The target is a PTS EIIA type-1 domain-containing protein from Sneathia: MGFFDLFKKKETNTKKVLIAPITGDVVPLDTVKDETFASKMLGDGVAIEPKESGVMLAPMDGVVDITPTLHAFTLESSDGVSILVHLGVDTVKLNGKGFEQLVESGTKVKAGDGIIKYDLAFLKENAPSVTSPVIVLESDEYKNIQKYEGQSVHAGQEKIIEIEK

The starting binder is a 123-residue nanobody, numbered sequentially rather than by an antibody scheme: QVQLVESGGGLVQAGGSLRLSCAASGFTISAVFMGWYRQAPGKEREFVAAISRSGGNTYYADSVKGRFTISRDNAKNTVYLQMNSLKPEDTAVYYCAVFEDEFSLGESDVEYWGQGTQVTVSS

Predicted complex (target, then binder):
């Protein structure tokens, strides 16, 4: 073992994995009935059709920022990747009804940590859609965004997106 | 009374630059998501750029990425659009916009429009 090997920095992983934040079916982002998401104005990604009430989980490690109306959060990793998890369409108009905040904005979280609890039955009755985008913000800055659509996933378990930086 | 007043438009040569300003009155921009749309003659309005309340996230139409920069100065209650490397196809009326929701950037999601400022890029 050479002397230089003792000072060699650990190689940085250039790929980042996002795990499912919501239990449901992963569908293409362009099926979301909202112009902003379907046209990728915020970035590329997938959407999830939720199957049950639950807790939206962090898809990766990072610092969370939760909207005042609790319908969405962003997450920024230490290496500068930002993502959006947005439950449903027009759910900002519910003013926090159907959602429960579990952590404060500015909290450092790990993949799989609970962020926002949601009541799917309430959301289905009160929102035009429960289809939930998961967006890599400013996705054009990355070499590749691999999307894992057409599968059923369980929150915290399956990979839905892989980002190649 | 809510008002959005755009300024900084005008005639510019292709390859040139302009800086648009949108001064808001009747509300505090720090509480809202703001951006710009544009409309060329005979075309529908199209999204140009948007900026989060904090300024931490910015979004751009593909046609302007790398050339335009949106920014905000909450102390001056003003949003800016720096337009560099202008092309004749950038000729349009530019509208300042307040969006109802932080993540809803469609034309139908605009709560308040400015009156617009003309940008003309000559070849």
């Amino acid at each position: 073992m050479g002397f230089f090997d003792l000072f060699k920095k650990k190689e940085t992983n250039t790929k980042k994995v996002l795990i499912a934040p919501i239990t449901g079916d992963v569908v293409p982002l362009d099926t979301v009935k909202d112009e902003t998401f379907a046209s990728k104005m915020l970035g590329d990604g997938v959407a999830i059709e939720p199957k049950e009430s639950g807790v939206m989980l962090a898809p990766m490690d990072g610092v969370v920022d939760i909207t005042p109306t609790l319908h969405a959060f962003t997450l920024e990793s230490s290496d500068g990747v930002s993502i959006l998890v947005h439950l449903g369409v027009d759910t900002v108009k519910l003013n926090g009804k159907g959602f429960e905040q579990l952590v404060e904005s500015g909290t450092k979280v790990k993949a799989g940590d609970g962020i926002i609890k949601y009541d799917l039955a309430f959301l289905k009755e009160n929102a035009p859609s429960v289809t939930s985008p998961v967006i890599v913000l400013e996705s054009d800055e990355y070499k590749n965004i691999q999307k894992y659509e057409g599968q059923s996933v369980h929150a915290g378990q399956e990979k839905i997106i892989e980002i190649e930086k | 009374q809510v008002q959005l007043v755009e300024s900084g438009g005008g005639l510019v040569q292709a390859g040139g630059s302009l800086r648009l300003s949108c001064a808001a009155s009747g509300f505090t921009i720090s509480a809202v998501f703001m951006g710009w749309y544009r409309q060329a003659p005979g075309k529908e309005r199209e999204f140009v750029a948007a900026i989060s309340r904090s300024g931490g996230n910015t979004y751009y139409a593909d046609s302007v990425k790398g050339r335009f920069t949106i920014s905000r100065d909450n102390a001056k209650n003003t949003v800016y659009l720096q337009m560099n490397s202008l092309k004749p196809e950038d000729t349009a009326v530019y509208y300042c916009a307040v969006f109802e929701d932080e993540f809803s950037l469609g034309e139908s999601d605009v709560e308040y429009w400015g009156q617009g400022t003309q940008v003309t890029v000559s070849s």

The target's site combines strand residues (A72, T74, L84, H86), helical residues (T36, F37, V92, K93) and loops bearing hydrophobic M41 and L42, polar H71, and acidic D34 and D90. The nanobody meets it mainly through CDR3, with help from CDR2 and framework residues such as F47, which rests on target M41. Every structure and outcome here comes from computation, and none has been measured.

We first check F103→S/S104→Q in silico, and it looks like a major downgrade. Binder F103, in CDR3, starts with its ring against target L42, T74, L84 and H86, while S104 only grazes target D34 and T36. The mutant cannot be placed reliably, so its contacts are unknown. Serine would probably leave the ring's space empty, though the two mutations are not tested separately.

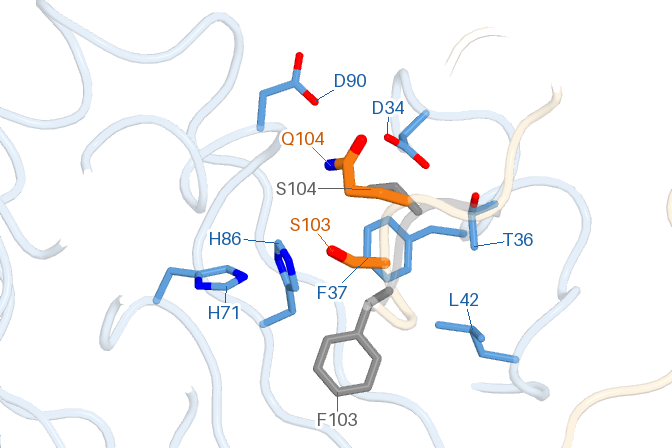
F103→S/S104→Q is laid onto the earlier design's pose, with old side chains gray, new ones orange, and target residues including D34, L42 and H86 blue. Dashes in these pictures mark polar contacts in a single prediction; the discussion ignores those that don't recur across predictions.

Through Y59→N/F103→Y the binder is modified next, and its predicted affinity falls sharply. Binder Y59, in CDR2, shares target L42 with F103. Asparagine removes one ring, and tyrosine adds a hydroxyl to the other, which may be costly to bury. No dependable pose emerges to show which matters more.

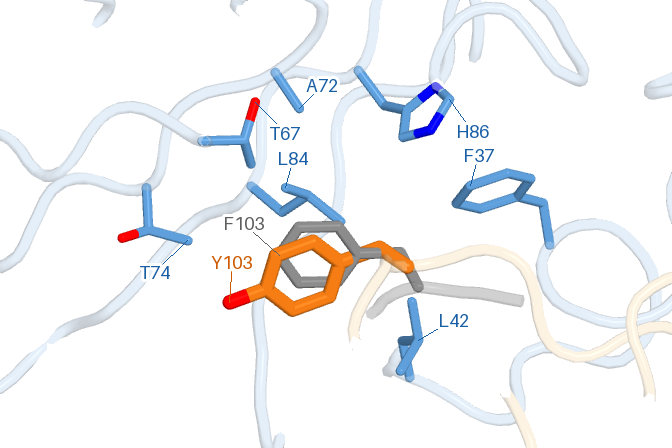
F103→Y is shown among target F37, L42, T74, L84 and H86.

Once F103→I/G106→N is made, the binder is expected to grip far more loosely than the best design so far, still the starting sequence. Isoleucine is hydrophobic, but its branched shape may substitute poorly for a flat ring. Binder G106 had a backbone hydrogen bond to target T36, which a larger residue could disturb. Both ideas are inferences, since the mutant's placement is uncertain.

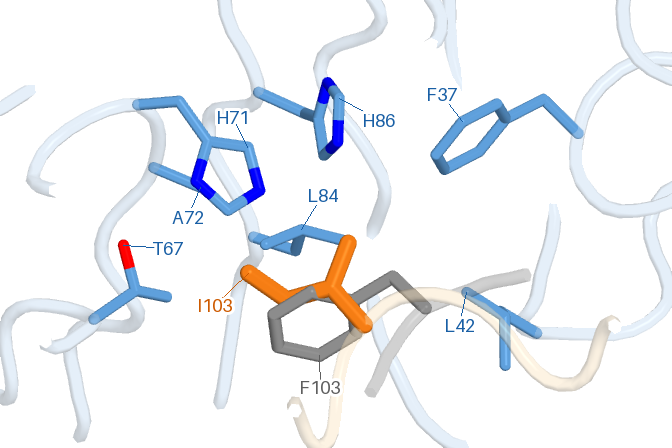
F103→I is shown with target F37, L42, L84 and H86.

N57→F/S104→H likely disfavors complex formation. Binder N57 only brushes target L137, and S104 sits lightly by target D34 and T36. There may be little room for rings at these edges, but without a trustworthy pose the contacts do not explain the loss.

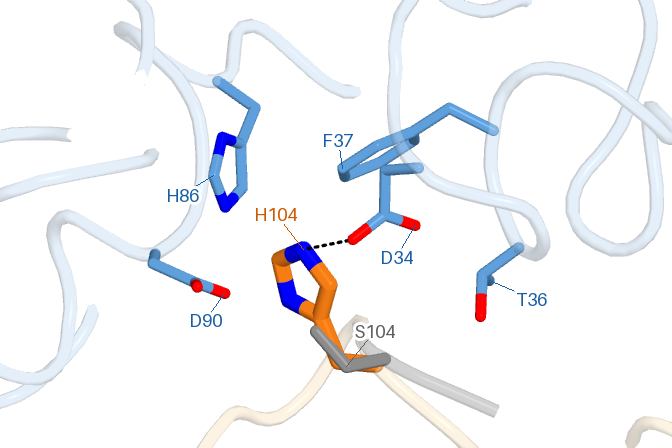
S104→H is shown near target D34, T36 and F37.

Checked computationally, L105→R looks like a large step down. Binder L105 lies against target T36, M41 and L42 and makes a backbone hydrogen bond to T36. The new contacts are unresolved, but this mutation stands alone, so arginine is responsible. Its charge presumably suits that greasy patch poorly.

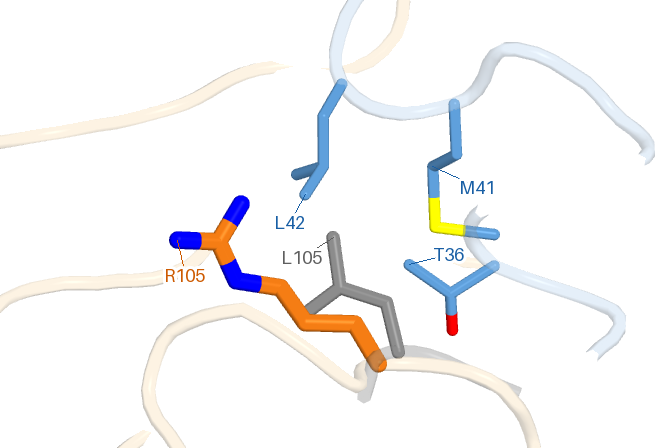
L105→R is shown beside target T36, M41 and L42.

With R53→S/G106→S, modelled affinity falls. Binder R53 had leaned on target P68, which a short serine may not reach, and replacing G106 restricts the backbone where it bonds to target T36. The model settles on no clear arrangement, leaving either explanation open.

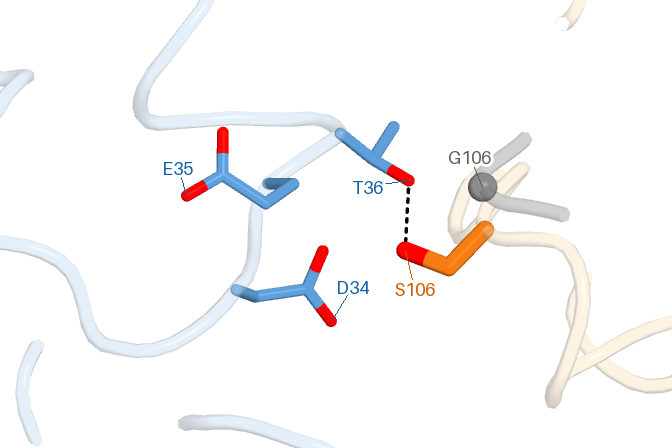
G106→S is shown next to target D34, E35 and T36.

Once N57→D/S104→N is made, the predicted grip is looser than that of the best design so far. Both original binder residues make only glancing contact, and the mutant has no reliable pose. The contacts therefore offer no clear cause.

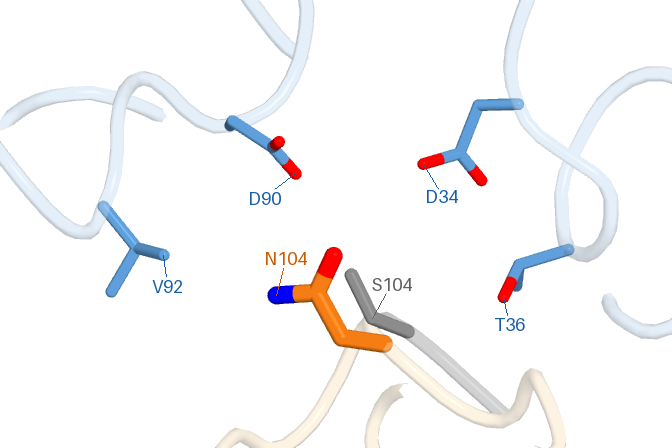
S104→N is shown with target D34, T36, D90 and V92.

L105→Q/G106→R is predicted to disfavor complex formation. Glutamine puts a polar amide where leucine met target M41 and L42, while arginine adds bulk beside target T36. The resulting geometry is uncertain, but a loss of hydrophobic packing would agree with L105→R.

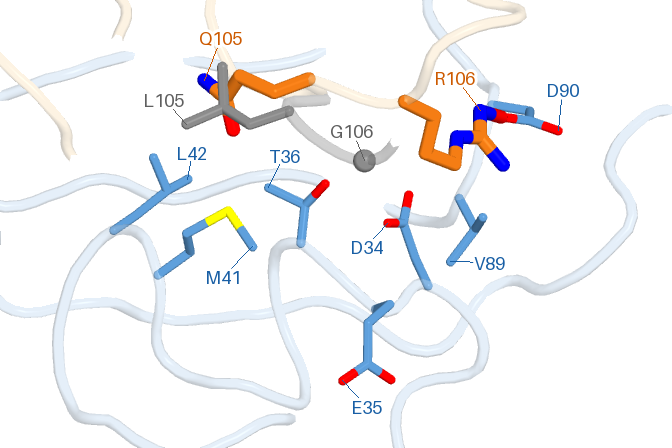
L105→Q/G106→R is shown near target D34, T36, M41 and L42.

Tested in silico, Y59→L looks like a downgrade. The binder's tyrosine had rested on target L42, and where leucine would sit is unclear. Hydrophobic character alone seems insufficient here, so the ring's reach, shape or hydroxyl may matter.

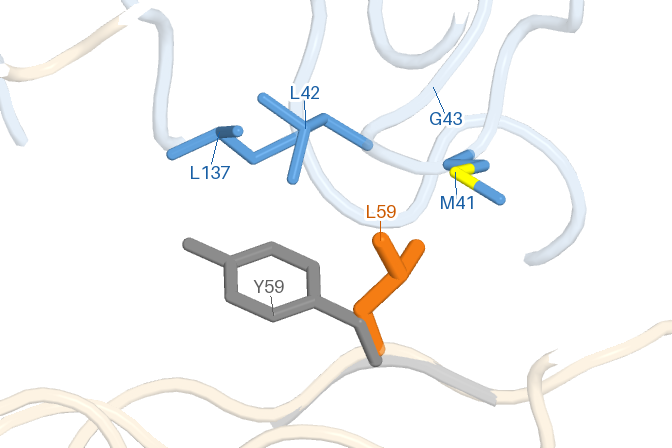
Y59→L is laid onto the earlier design's pose beside target M41, L42, G43 and L137.

When the binder is modified by F103→N, its computed affinity drops steeply. This isolates position 103, previously changed only in pairs. No convincing complex is predicted, and the likely reason is that a small polar amide cannot replace the ring against target L42, T74, L84 and H86.

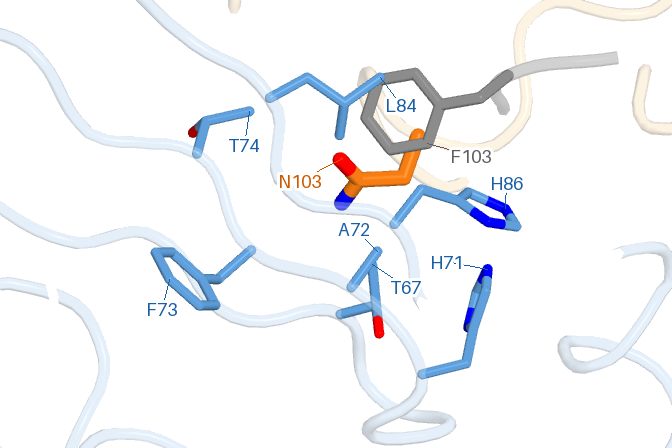
F103→N is shown among target A72, T74, L84 and H86.

With N57→L/D101→I in place, the binder is expected to hold more loosely than the best design so far. Binder D101 touches target V92, so isoleucine might seem a natural partner. However, target H71 and H86 are also nearby and may prefer a carboxylate. The pose is undetermined, and the mutation at 57 could contribute too.

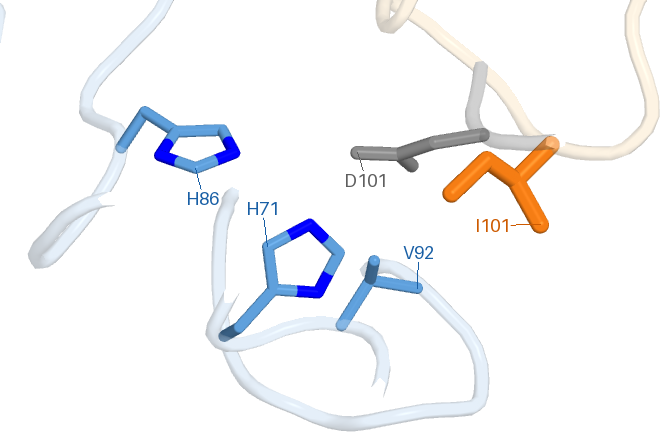
D101→I is shown with target H71, H86 and V92.

L105→F/D109→N likely favors complex formation, and by a wide margin. Binder F105 keeps leucine's backbone hydrogen bond to target T36 and its packing against T36, M41 and L42, now with a broader surface. Binder D109 sat near the like charge of target D34, whereas neutral N109 lightly touches target D90, V92 and K93.

Elsewhere, binder D101 gains hydrogen bonds to target H71 and H86, and binder E100 settles against target V92, although binder K65 loses its salt bridge to target D140. Better packing and relief of repulsion are both plausible, and neither mutation can take sole credit. This mutant becomes the best design so far.

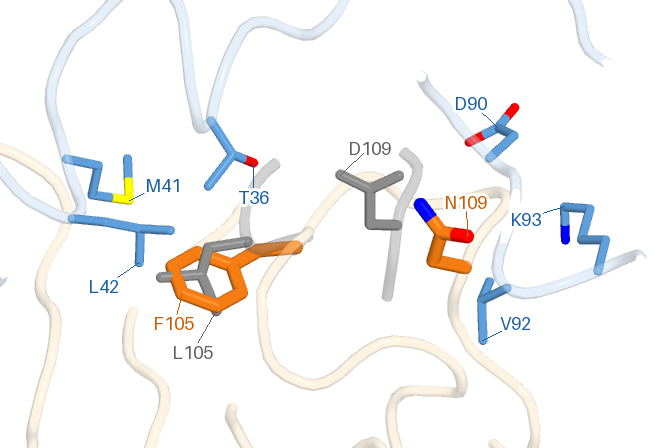
L105→F/D109→N is shown with target T36, M41, L42, D90, V92 and K93.

Checked in silico on that new background, G106→S/E111→Q looks like an upgrade. Binder G106 by now only skims target T36, and S106 restores the backbone hydrogen bond. Binder position 111 has no lasting contact before or after, though removing its charge might help near an acidic site. G106→S was earlier part of a losing pair, so the background or the accompanying mutation seems to matter. Both mutations are kept.

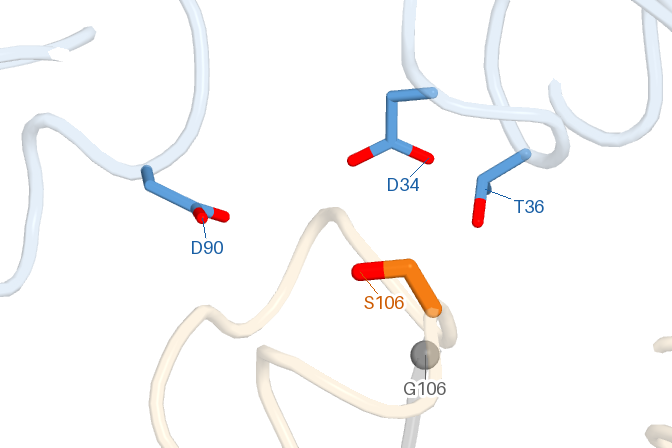
G106→S is shown near target D34, T36 and D90.

Through R53→S/G55→V the binder is modified again, and its predicted affinity rises. Neither CDR2 position holds a steady contact before or after, so the contacts do not explain the gain. Binder R53 has already left target P68, which may make it cheaper to replace than before. The pair is carried forward.

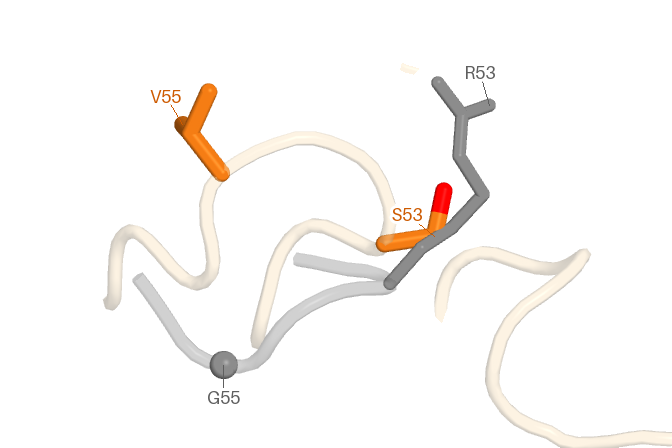
R53→S/G55→V is shown, with no target residue close enough to draw.

Once S106→G/S108→G is made, the binder is predicted to grip much more loosely than the best design so far. Binder S108 had a hydrogen bond to target D90 and a backbone hydrogen bond to target K93, and glycine keeps only the latter. Binder position 106 now makes just glancing contacts with either residue, while binder F103 loses its packing against target F37. The missing hydroxyl at 108 and a floppier CDR3 could both contribute. Both serines stay.

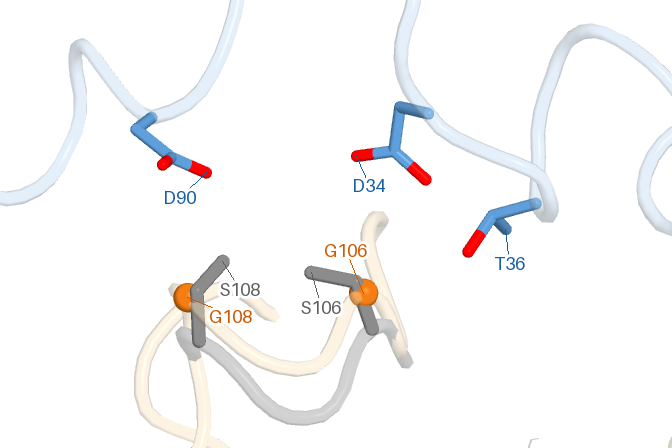
S106→G/S108→G is shown with target D34, T36 and D90.

F33→V likely favors complex formation. This CDR1 position has no persistent target contact with either side chain, but binder S104 now rests against target F37. The effect is presumably indirect, perhaps because a smaller residue lets CDR3 settle differently. The mutation is kept.

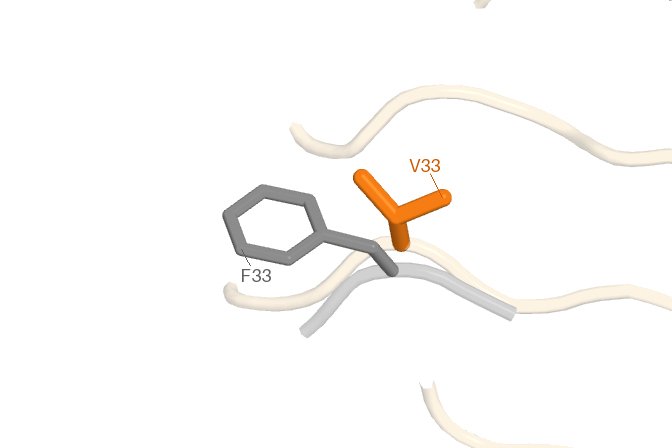
F33→V is shown, with no target residue near enough to appear.

The best design overall carries F33→V/R53→S/G55→V/L105→F/G106→S/D109→N/E111→Q, has a confidently modelled interface, and is predicted to bind far better than the start: QVQLVESGGGLVQAGGSLRLSCAASGFTISAVVMGWYRQAPGKEREFVAAISSSVGNTYYADSVKGRFTISRDNAKNTVYLQMNSLKPEDTAVYYCAVFEDEFSFSESNVQYWGQGTQVTVSS

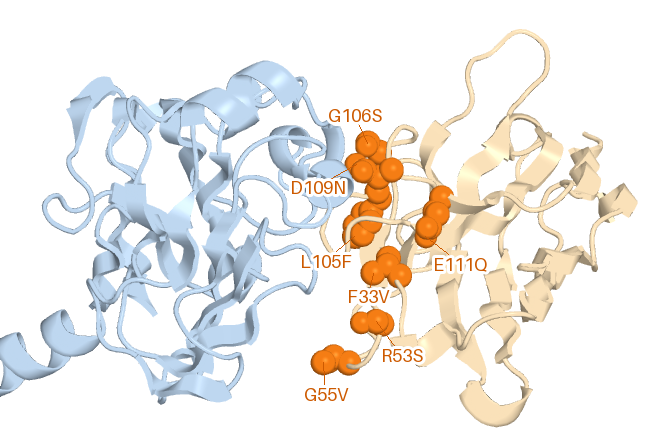
The whole final complex is shown with the target pale blue, the binder pale orange, and side chains that differ from the start as orange spheres.

For this target, the predictions favor an aromatic core. Binder F103 lies among target F37, L42, T67, A72, T74, L84 and H86, and every mutant that replaces it fares far worse. Binder F105, Y59 and F47 cover the patch formed by target M41 and L42. Position 105 appears to need a hydrophobic side chain, and position 59 prefers tyrosine to leucine.

Around that core, the predictions favor matched polar partners. Binder E100 forms a salt bridge with target K93, and hydrogen bonds join binder D101 to target H71 and H86, binder S104 to target D34, and binder S108 and N109 to target D90. Away from the interface, valine is favored over phenylalanine at binder position 33. A positive charge at 105 is best avoided. On the weaker evidence of paired mutations, so are an acid at 109, larger residues at 104, a hydrophobic residue at 101, and glycines at both 106 and 108.